The target was a bacterial asparaginase, an enzyme that breaks asparagine down to aspartate and ammonia; the chain used may be only one domain of it. The binder was an antibody Fv, a heavy-chain and a light-chain variable domain. Every structure and ranking here was computed, not measured, so the binding effects described, however plausible, remain predictions.

Target sequence: MTLRLIATGGTFDKHYNELNGVLGFADSHLPAVIARARMTISVELEVLPLLDSLDMGDEDRARVLASCQASPEKAIVIVHGTDTMRETAGVLGAAPLGKTIVLTGAMIPYEIANSDALFNLGFACAAAQTLPAGVYVAMNGQVFSWDNVTKNRAAGVFQPL
Starting binder, heavy-chain then light-chain: VH: QVQLVQSGAEVKKPGSSVKVSCKASGGSISKHAISWVRQAPGQGLEWMGRIIQDFGILNYAQKFQGRVTITADKSTSTAYMELSSLRSEDTAVYYCARKNPALLGGGNALAYWGQGTLVTVSS VL: DIQMTQSPSSVSASVGDRVTITCRASQGITDQLAWYQQTPGKAPKLLIYAANKLLSGVPSRFSGSGSGTDFTLTISSLQPEDFATYYCQQYYALPTTFGPGTKVDIK

This is the structural model for those sequences.
Amino acid sequence: MTLRLIATGGTFDKHYNELNGVLGFADSHLPAVIARARMTISVELEVLPLLDSLDMGDEDRARVLASCQASPEKAIVIVHGTDTMRETAGVLGAAPLGKTIVLTGAMIPYEIANSDALFNLGFACAAAQTLPAGVYVAMNGQVFSWDNVTKNRAAGVFQPL
Amino acid sequence: QVQLVQSGAEVKKPGSSVKVSCKASGGSISKHAISWVRQAPGQGLEWMGRIIQDFGILNYAQKFQGRVTITADKSTSTAYMELSSLRSEDTAVYYCARKNPALLGGGNALAYWGQGTLVTVSS
Amino acid sequence: DIQMTQSPSSVSASVGDRVTITCRASQGITDQLAWYQQTPGKAPKLLIYAANKLLSGVPSRFSGSGSGTDFTLTISSLQPEDFATYYCQQYYALPTTFGPGTKVDIK
């Protein structure tokens, strides 16, 4: 089995820039994450333009859909910003893809101590290998159908609609 | 427990329109997909389209494109299906149906069904 | 559109019999297949989704199998309440489509 891992940005992939004191994007953390996690399944990594999910427009979500459609892999994990993860899940869920597609992300950047990034990614990878064909969000140790999920911004977690 | 309650049977003339309602109780009409499926007497099931109002999603089967209009009213928890330019072959029981969003991998499988609305088209 | 076929179109069976119904898709649909039971005058009832996942409350004598294009519904020991028409449905692509049905009649 080969897993496709698609990076789209979000907090998961941000880097601290010590010169200006902000979080931003550079190269994706995912190669380092794969090595650190000692992943033994085959992984095909695809890095799309890395964006905050609040900066994503229709064309960016269409790009994610196109990558999923073109993928030879039946199991796909998408690392995505949490704020509009539901919107991208909607675009994918409305399309007839016939694949197991799991969106995940992080509230705390991978490079920061006590990040939720590695936990959420590992959980999403397991979900992508075990769930029926469909589109899902995997966050906070729970799996949701694409059309039965929302972010509780006050609590910083995902929950059913 | 989601219940879907449909409007009553109708007798229509060819060329007219029919609008069937589907009221949800015990759940939201707008958050999850509501589909319309028809069944002609002694025949199988035919999907007509769906609406997922909160996602702005509306899909029609090509066979009905141009004749069917599916809408929903969040304030009354009611979905509607309107079929225009009726023909005798449109005589059928019309069902509204809803997926169970808790079924992971359930996709467009339809877990909850209304009681059906018989529409008879005759001259 | 993806066409679904079912075999047989009808079957006469006795209580206690094993009944097997097949469903074939005109193209690969992965595991995105559901099975429904319909008794006369009632709406269809969902039994199985994702080819083999039984809904809560559906008796364990019902089972589903298959992937790709070929699927089966099996009733291991037919009961009086199982005399009905059974439909498969692909939900891989829109429009979602149903098989023509298999009527299970008392012998």

Residues are numbered sequentially along each chain as shown. The site on the target combined a helical part (Arg86, Gly90), strands (Tyr136, Val143, Phe144, Ser145) and loops (Pro96 to Gly98, Leu131 to Ala133, Trp146 to Asn148, Leu161). Much of it was apolar, with a positive charge at Arg86 and a negative one at Asp147.

In the starting model, heavy-chain Phe55 lay against target Arg86, Gly90, Trp146 and Asp147, while heavy-chain Leu104 sat among target Leu131, Tyr136, Val143, Phe144 and Ser145. Heavy-chain Lys99 formed a salt bridge with target Asp147. The light-chain covered target Gly98, Pro132 and Ala133. This design was the first baseline.

The first step made three heavy-chain replacements: asparagine in place of Ile52 in CDR-H2, and arginine in place of Lys99 and asparagine in place of Gly107, both in CDR-H3. The triple variant ranked higher than the starting design and became the baseline. Ile52 had packed against target Trp146, which Asn52 only grazed. Arg99 kept the salt bridge to target Asp147, as expected from a side chain of the same charge. Gly107 had made no lasting contact, whereas the Asn107 side chain hydrogen-bonded to the backbone of target Ala133. Light-chain Thr30 lost its packing on target Gly98. The gain belonged to the set, and no single replacement could be credited.

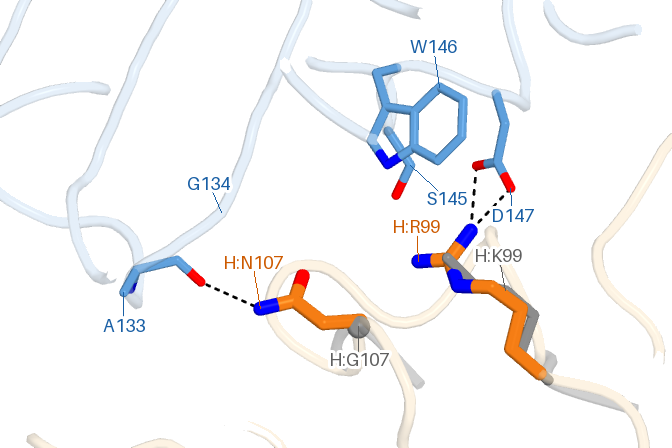
Heavy-chain arginine in place of Lys99 and asparagine in place of Gly107, with old side chains gray, new ones orange and target residues, including Ala133, Ser145 and Asp147, blue. Dashes in these pictures mark polar contacts in a single prediction; the text goes by what most predictions agree on, which may be fewer bonds.

Next came serine in place of heavy-chain Lys31 (CDR-H1), histidine in place of heavy-chain Leu104 (CDR-H3) and methionine in place of light-chain Tyr92 (CDR-L3). Together they ranked far lower, and the baseline stayed. Leu104 had been packed among target Leu131, Tyr136, Val143 and Ser145, Tyr92 had rested on target Gly98, and Lys31 had only brushed target Asp147. The variant's binding pose could not be predicted reliably, so its new contacts were unreadable. Histidine's polarity may have suited the largely apolar surroundings of Leu104 poorly, but the blame could not be divided among the three.

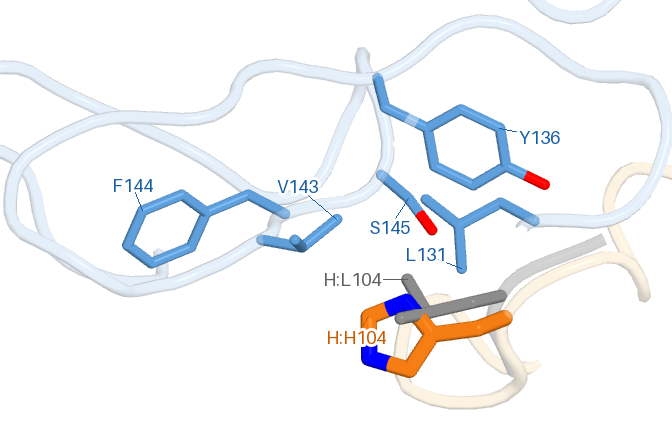
Heavy-chain histidine in place of Leu104, laid onto the earlier design's pose, near target Leu131, Tyr136, Val143, Phe144 and Ser145.

The following step was a single replacement, glutamate in place of heavy-chain Asp54 in CDR-H2. It ranked level with the baseline, which was kept. Asp54 had made no steady contact with the target. Glu54 formed a salt bridge with target Arg86, probably because its longer side chain carried the same negative charge further, and heavy-chain Lys31 now packed on target Leu161. The contacts did not show why these additions brought no predicted gain.

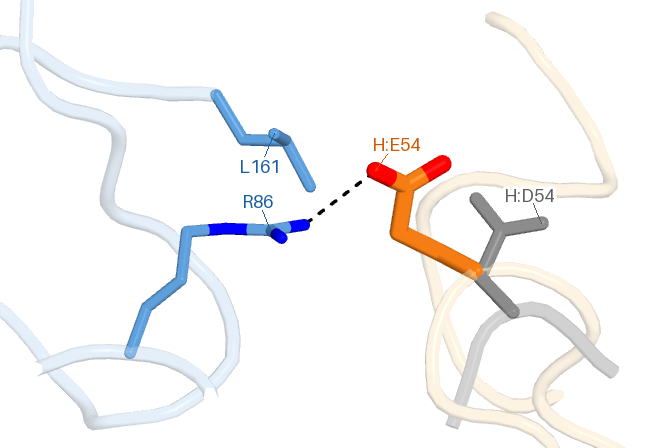
Heavy-chain glutamate in place of Asp54, beside target Arg86 and Leu161.

Arginine in place of heavy-chain Asn52, glycine in place of heavy-chain Asn107 and asparagine in place of light-chain Asp31 (CDR-L1) were then tried together. The trio ranked far lower and was dropped. In the baseline, Asn52 touched target Trp146 lightly, the Asn107 side chain hydrogen-bonded to the backbone of target Ala133, and Asp31 skimmed target Pro132 and Ala133. Glycine has no side chain with which to make the Asn107 bond, which may have contributed. With no dependable pose for the variant, the separate effects stayed unknown.

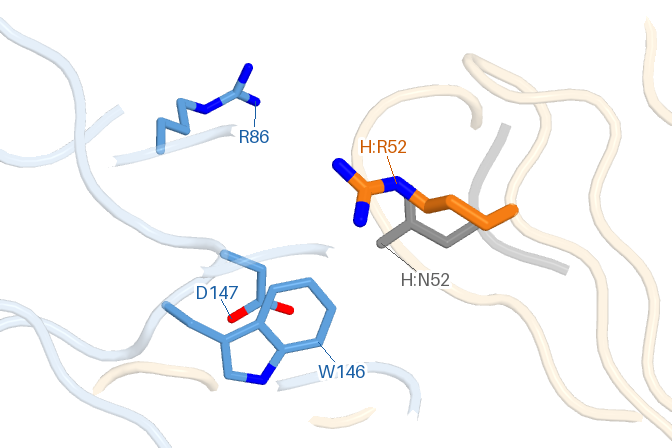
Heavy-chain arginine in place of Asn52, laid onto the earlier design's pose, near target Arg86, Trp146 and Asp147.

Glutamine in place of heavy-chain Arg50, in CDR-H2, was tested alone. It ranked lower, and the baseline was unchanged. The Arg50 side chain had hydrogen-bonded to the backbone of target Ala94, and Gln50 made no steady contact in its place. Glutamine is shorter and uncharged, so loss of reach is a likely reason for the predicted decline.

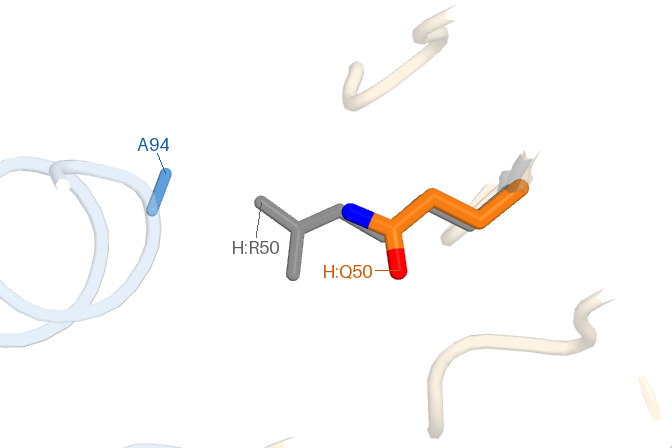
Heavy-chain glutamine in place of Arg50, near target Ala94.

Another single replacement put asparagine in place of light-chain Asp31. This variant also ranked lower and was not carried forward. Asn31 kept the same light touch on target Pro132 and Ala133. Elsewhere the model even gained contacts: heavy-chain Lys31 packed on target Leu161, and the side chain of heavy-chain His32 hydrogen-bonded to the backbone of target Asp147. The contacts therefore did not explain the drop. The clearest chemical difference was the lost negative charge, which may have mattered in a way the contact list did not capture.

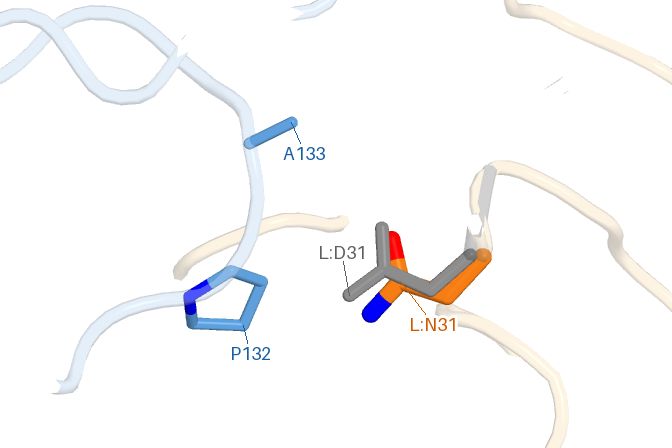
Light-chain asparagine in place of Asp31, beside target Pro132 and Ala133.

Glycine in place of heavy-chain Leu104 tested that position by itself. The variant ranked far lower, leaving the baseline as it was. Leu104 had packed on target Leu131, Tyr136, Val143 and Ser145; glycine offers no side chain to fill that space, and the model lost a trustworthy pose. The size of the predicted loss suggested that the leucine side chain was a major anchor.

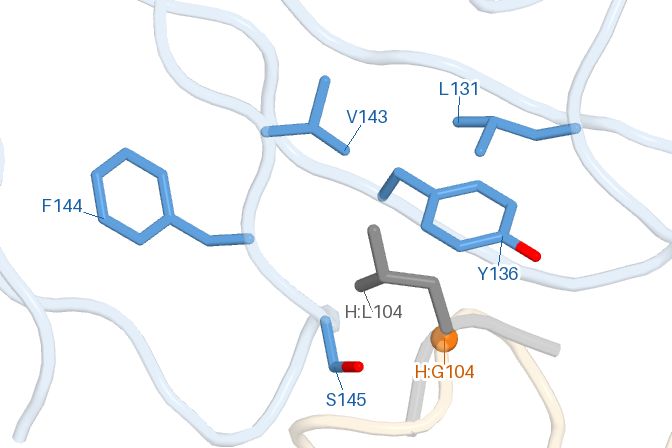
Heavy-chain glycine in place of Leu104, laid onto the earlier design's pose, near target Leu131, Tyr136, Val143, Phe144 and Ser145.

Two heavy-chain replacements followed, valine in place of Phe55 in CDR-H2 and threonine in place of Pro101 in CDR-H3. The pair ranked far lower and was set aside. Phe55 had covered target Arg86, Gly90, Trp146 and Asp147, while Pro101 had packed on target Asn148 and made a backbone hydrogen bond to target Ser145. Valine is much smaller than phenylalanine and has no ring, so it probably left part of that surface uncovered. The share due to Thr101 could not be separated.

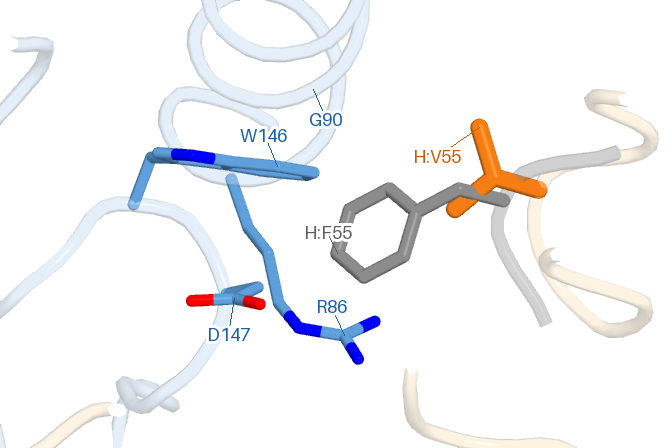
Heavy-chain valine in place of Phe55, laid onto the earlier design's pose, near target Arg86, Gly90, Trp146 and Asp147.

Leucine in place of heavy-chain Phe55 was combined with two light-chain replacements, tryptophan in place of Asp31 and tryptophan in place of Leu94 (CDR-L3). Again the variant ranked far lower, and the baseline held. Phe55 had its broad contact with target Arg86, Gly90, Trp146 and Asp147, whereas Asp31 and Leu94 made only slight contacts, with target Pro132 and Ala133 and with target Pro96 respectively. Leucine lacks the aromatic ring, and the two tryptophans added much bulk. Either could have upset the predicted fit, and the combination did not show which.

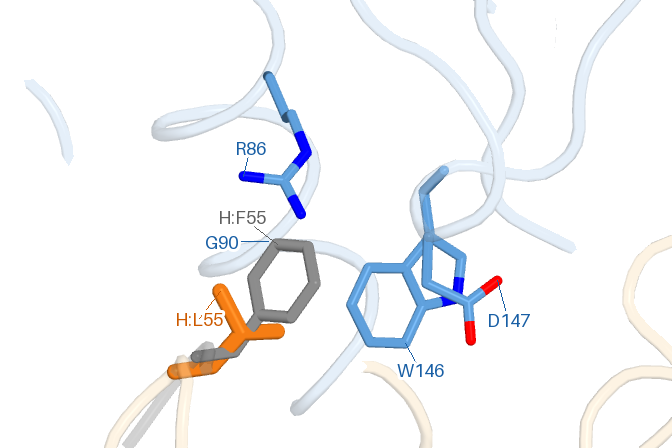
Heavy-chain leucine in place of Phe55, laid onto the earlier design's pose, near target Arg86, Gly90, Trp146 and Asp147.

Three heavy-chain replacements came next: lysine in place of Asn52, alanine in place of Arg99 and threonine in place of Pro101. They ranked far lower as a set, so nothing was carried forward. Arg99 had held the salt bridge to target Asp147, which uncharged alanine cannot make. Pro101 had packed on target Asn148 and bonded through its backbone to target Ser145, and Asn52 had grazed target Trp146. The missing charge was a plausible cause, though not an isolated one.

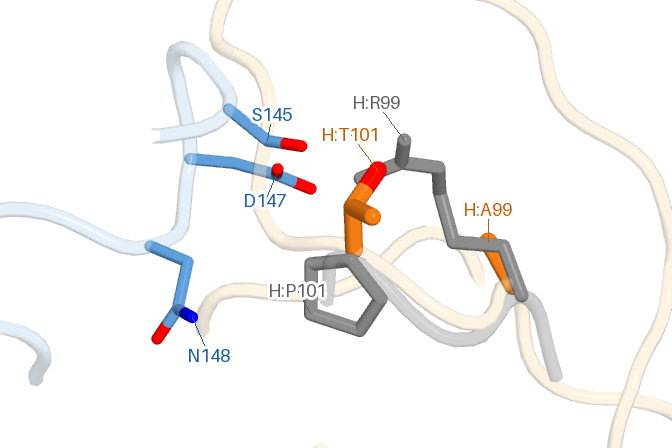
Heavy-chain threonine in place of Pro101 and alanine in place of Arg99, laid onto the earlier design's pose, near target Ser145, Asp147 and Asn148.

Methionine in place of light-chain Gln32, in CDR-L1, was a single replacement. It ranked higher and became the baseline. Both side chains packed on target Ala133, but methionine is less polar, which probably suited that small apolar neighbor better. Other contacts shifted too. Heavy-chain His32 gained a side-chain hydrogen bond to the backbone of target Asp147, Arg99 packed on Asp147, and the backbone bond of Pro101 moved from target Ser145 to Asn148. Heavy-chain Leu104 lost its packing on Ser145, and Asn107 its bond to Ala133.

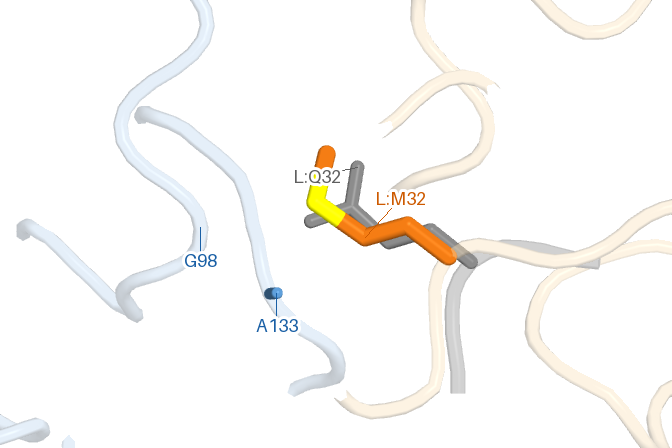
Light-chain methionine in place of Gln32, near target Gly98 and Ala133.

From this baseline, aspartate replaced heavy-chain Leu104, tyrosine replaced heavy-chain Gly105 (CDR-H3) and leucine replaced light-chain Thr30 (CDR-L1). The result ranked far lower, and the baseline remained. Leu104 now packed on target Leu131, Tyr136, Val143 and Phe144, Gly105 made a backbone hydrogen bond to target Tyr136, and Thr30 lightly touched target Gly98 and Ala133. A charged aspartate was probably a poor match for the apolar residues around Leu104, but the other two changes may also have contributed.

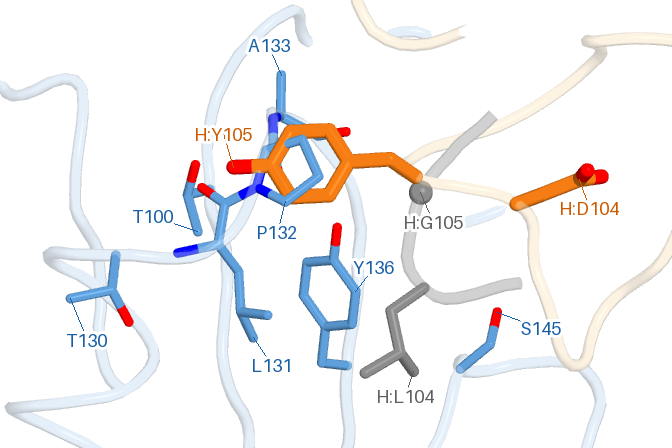
Heavy-chain aspartate in place of Leu104 and tyrosine in place of Gly105, laid onto the earlier design's pose, near target Leu131, Pro132, Ala133, Tyr136 and Ser145.

Glutamine in place of heavy-chain Arg50 returned, now with isoleucine in place of light-chain Asp31. The pair ranked far lower and was rejected. The Arg50 side-chain bond to the backbone of target Ala94 disappeared. Asp31 had packed on target Pro132 and hydrogen-bonded to the backbone of target Ala133; Ile31 kept the packing but, having no polar group, not the bond. Heavy-chain Asn107 regained its bond to Ala133, while Leu104 lost its packing on target Leu131. The two losses of polar contact offered a reasonable joint explanation.

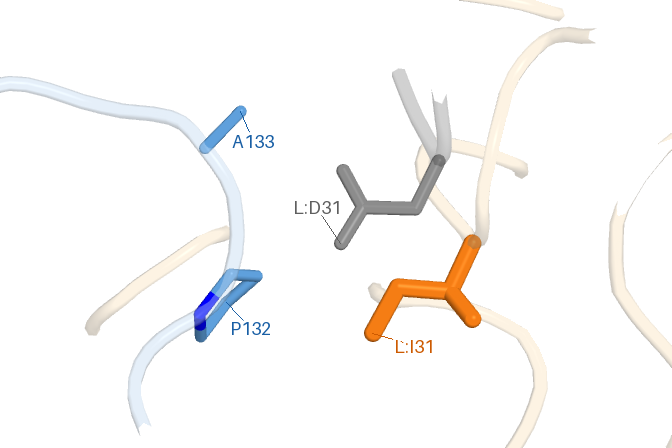
Light-chain isoleucine in place of Asp31, beside target Pro132 and Ala133.

Tyrosine in place of heavy-chain Phe55 was tried alone. Despite the close similarity of the two side chains, it ranked far lower, and the baseline was kept. Phe55 had packed on target Arg86, Gly90, Trp146 and Asp147, and the variant gave no pose firm enough to compare. Since tyrosine keeps the ring, the added polar hydroxyl was the likely problem.

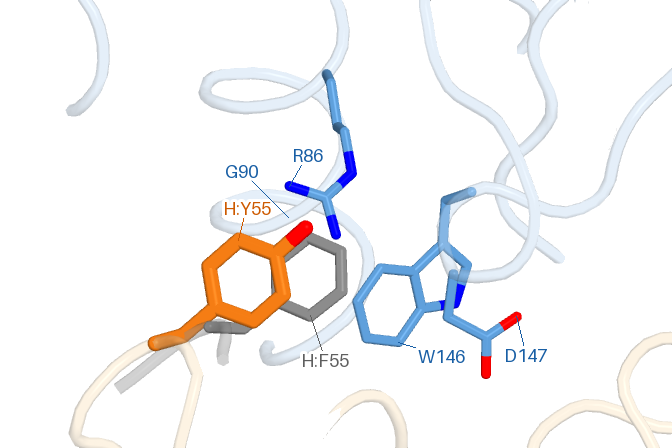
Heavy-chain tyrosine in place of Phe55, laid onto the earlier design's pose, near target Arg86, Gly90, Trp146 and Asp147.

Glutamate in place of heavy-chain Asp54 was then paired with threonine in place of heavy-chain Ala111, in CDR-H3. This pair ranked higher and became the baseline. Glu54 formed a salt bridge with target Arg86 and packed on target Leu161, where Asp54 had made no steady contact. Residue 111 had none before or after. The Asn107 side chain gained hydrogen bonds to target Ser145 and Asp147, while His32 lost its bond to Asp147 and heavy-chain Ile57 its packing on target Ala94. The new charge pairing may have helped, but the same glutamate alone had given no gain on an earlier baseline, so the credit remained shared.

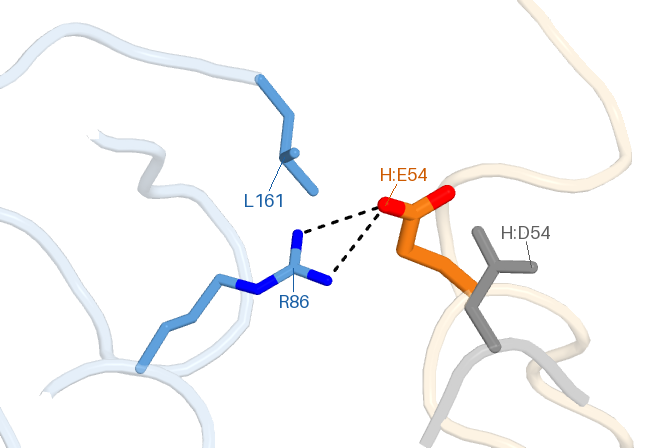
Heavy-chain glutamate in place of Asp54, beside target Arg86 and Leu161.

Methionine in place of heavy-chain Leu104 was combined with glycine in place of light-chain Ala93 in CDR-L3. The pair ranked far lower, and the baseline stood. Leu104 had packed on target Leu131, Tyr136, Val143 and Phe144, and Ala93 had slightly touched target Pro96. Methionine is also apolar, so polarity does not account for the result; its different shape may have fitted less well, though the glycine could have played a part.

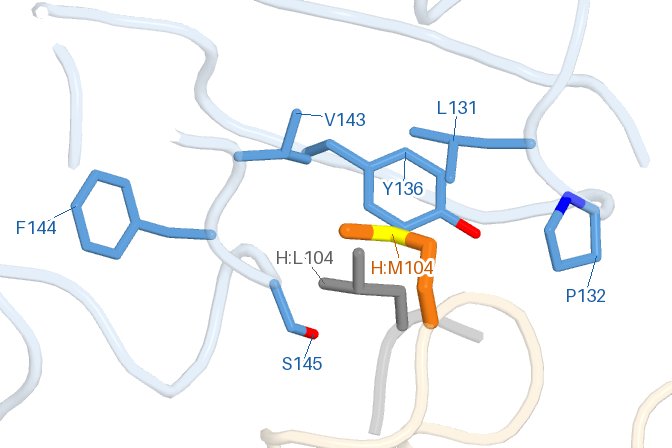
Heavy-chain methionine in place of Leu104, laid onto the earlier design's pose, near target Leu131, Pro132, Tyr136, Val143, Phe144 and Ser145.

The best design overall was therefore the one carrying Asn52, Glu54, Arg99, Asn107 and Thr111 in the heavy-chain and Met32 in the light-chain. It ranked far higher than the starting design, with a confidently predicted interface.

Final binder, heavy-chain then light-chain: VH: QVQLVQSGAEVKKPGSSVKVSCKASGGSISKHAISWVRQAPGQGLEWMGRINQEFGILNYAQKFQGRVTITADKSTSTAYMELSSLRSEDTAVYYCARRNPALLGGNNALTYWGQGTLVTVSS VL: DIQMTQSPSSVSASVGDRVTITCRASQGITDMLAWYQQTPGKAPKLLIYAANKLLSGVPSRFSGSGSGTDFTLTISSLQPEDFATYYCQQYYALPTTFGPGTKVDIK

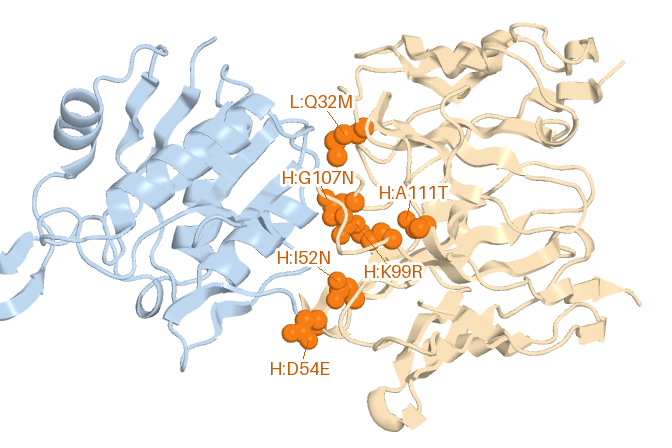
The whole final complex, with the target pale blue, the binder pale orange and the side chains that differ from the start shown as orange spheres.

For this target, the predictions favored two apolar anchors in the heavy-chain. Position 55 called for phenylalanine against Arg86, Gly90, Trp146 and Asp147: tyrosine alone failed badly, as did valine and leucine in combinations. Position 104 called for leucine among Leu131, Tyr136, Val143 and Phe144: glycine alone was heavily penalized, and histidine, aspartate and methionine fared no better in company.

Around these anchors, the predictions favored matched charge and polarity. A positive side chain at heavy-chain 99 suited Asp147, and a glutamate at 54 could reach Arg86, though its benefit was never shown alone. Arginine at heavy-chain 50 was worth keeping, as was aspartate at light-chain 31, where even asparagine ranked lower. Asparagine at heavy-chain 107 could bond to the target, but its value was seen only alongside other changes. On the light-chain, methionine at 32 was favored over glutamine against Ala133.

The predictions advised against shrinking or adding polarity to the two anchors, and against giving up the charges at heavy-chain 50 and light-chain 31. Replacements at heavy-chain 52, 101 and 105 and at light-chain 30 and 92 appeared only in groups, so those positions call for caution rather than firm rules.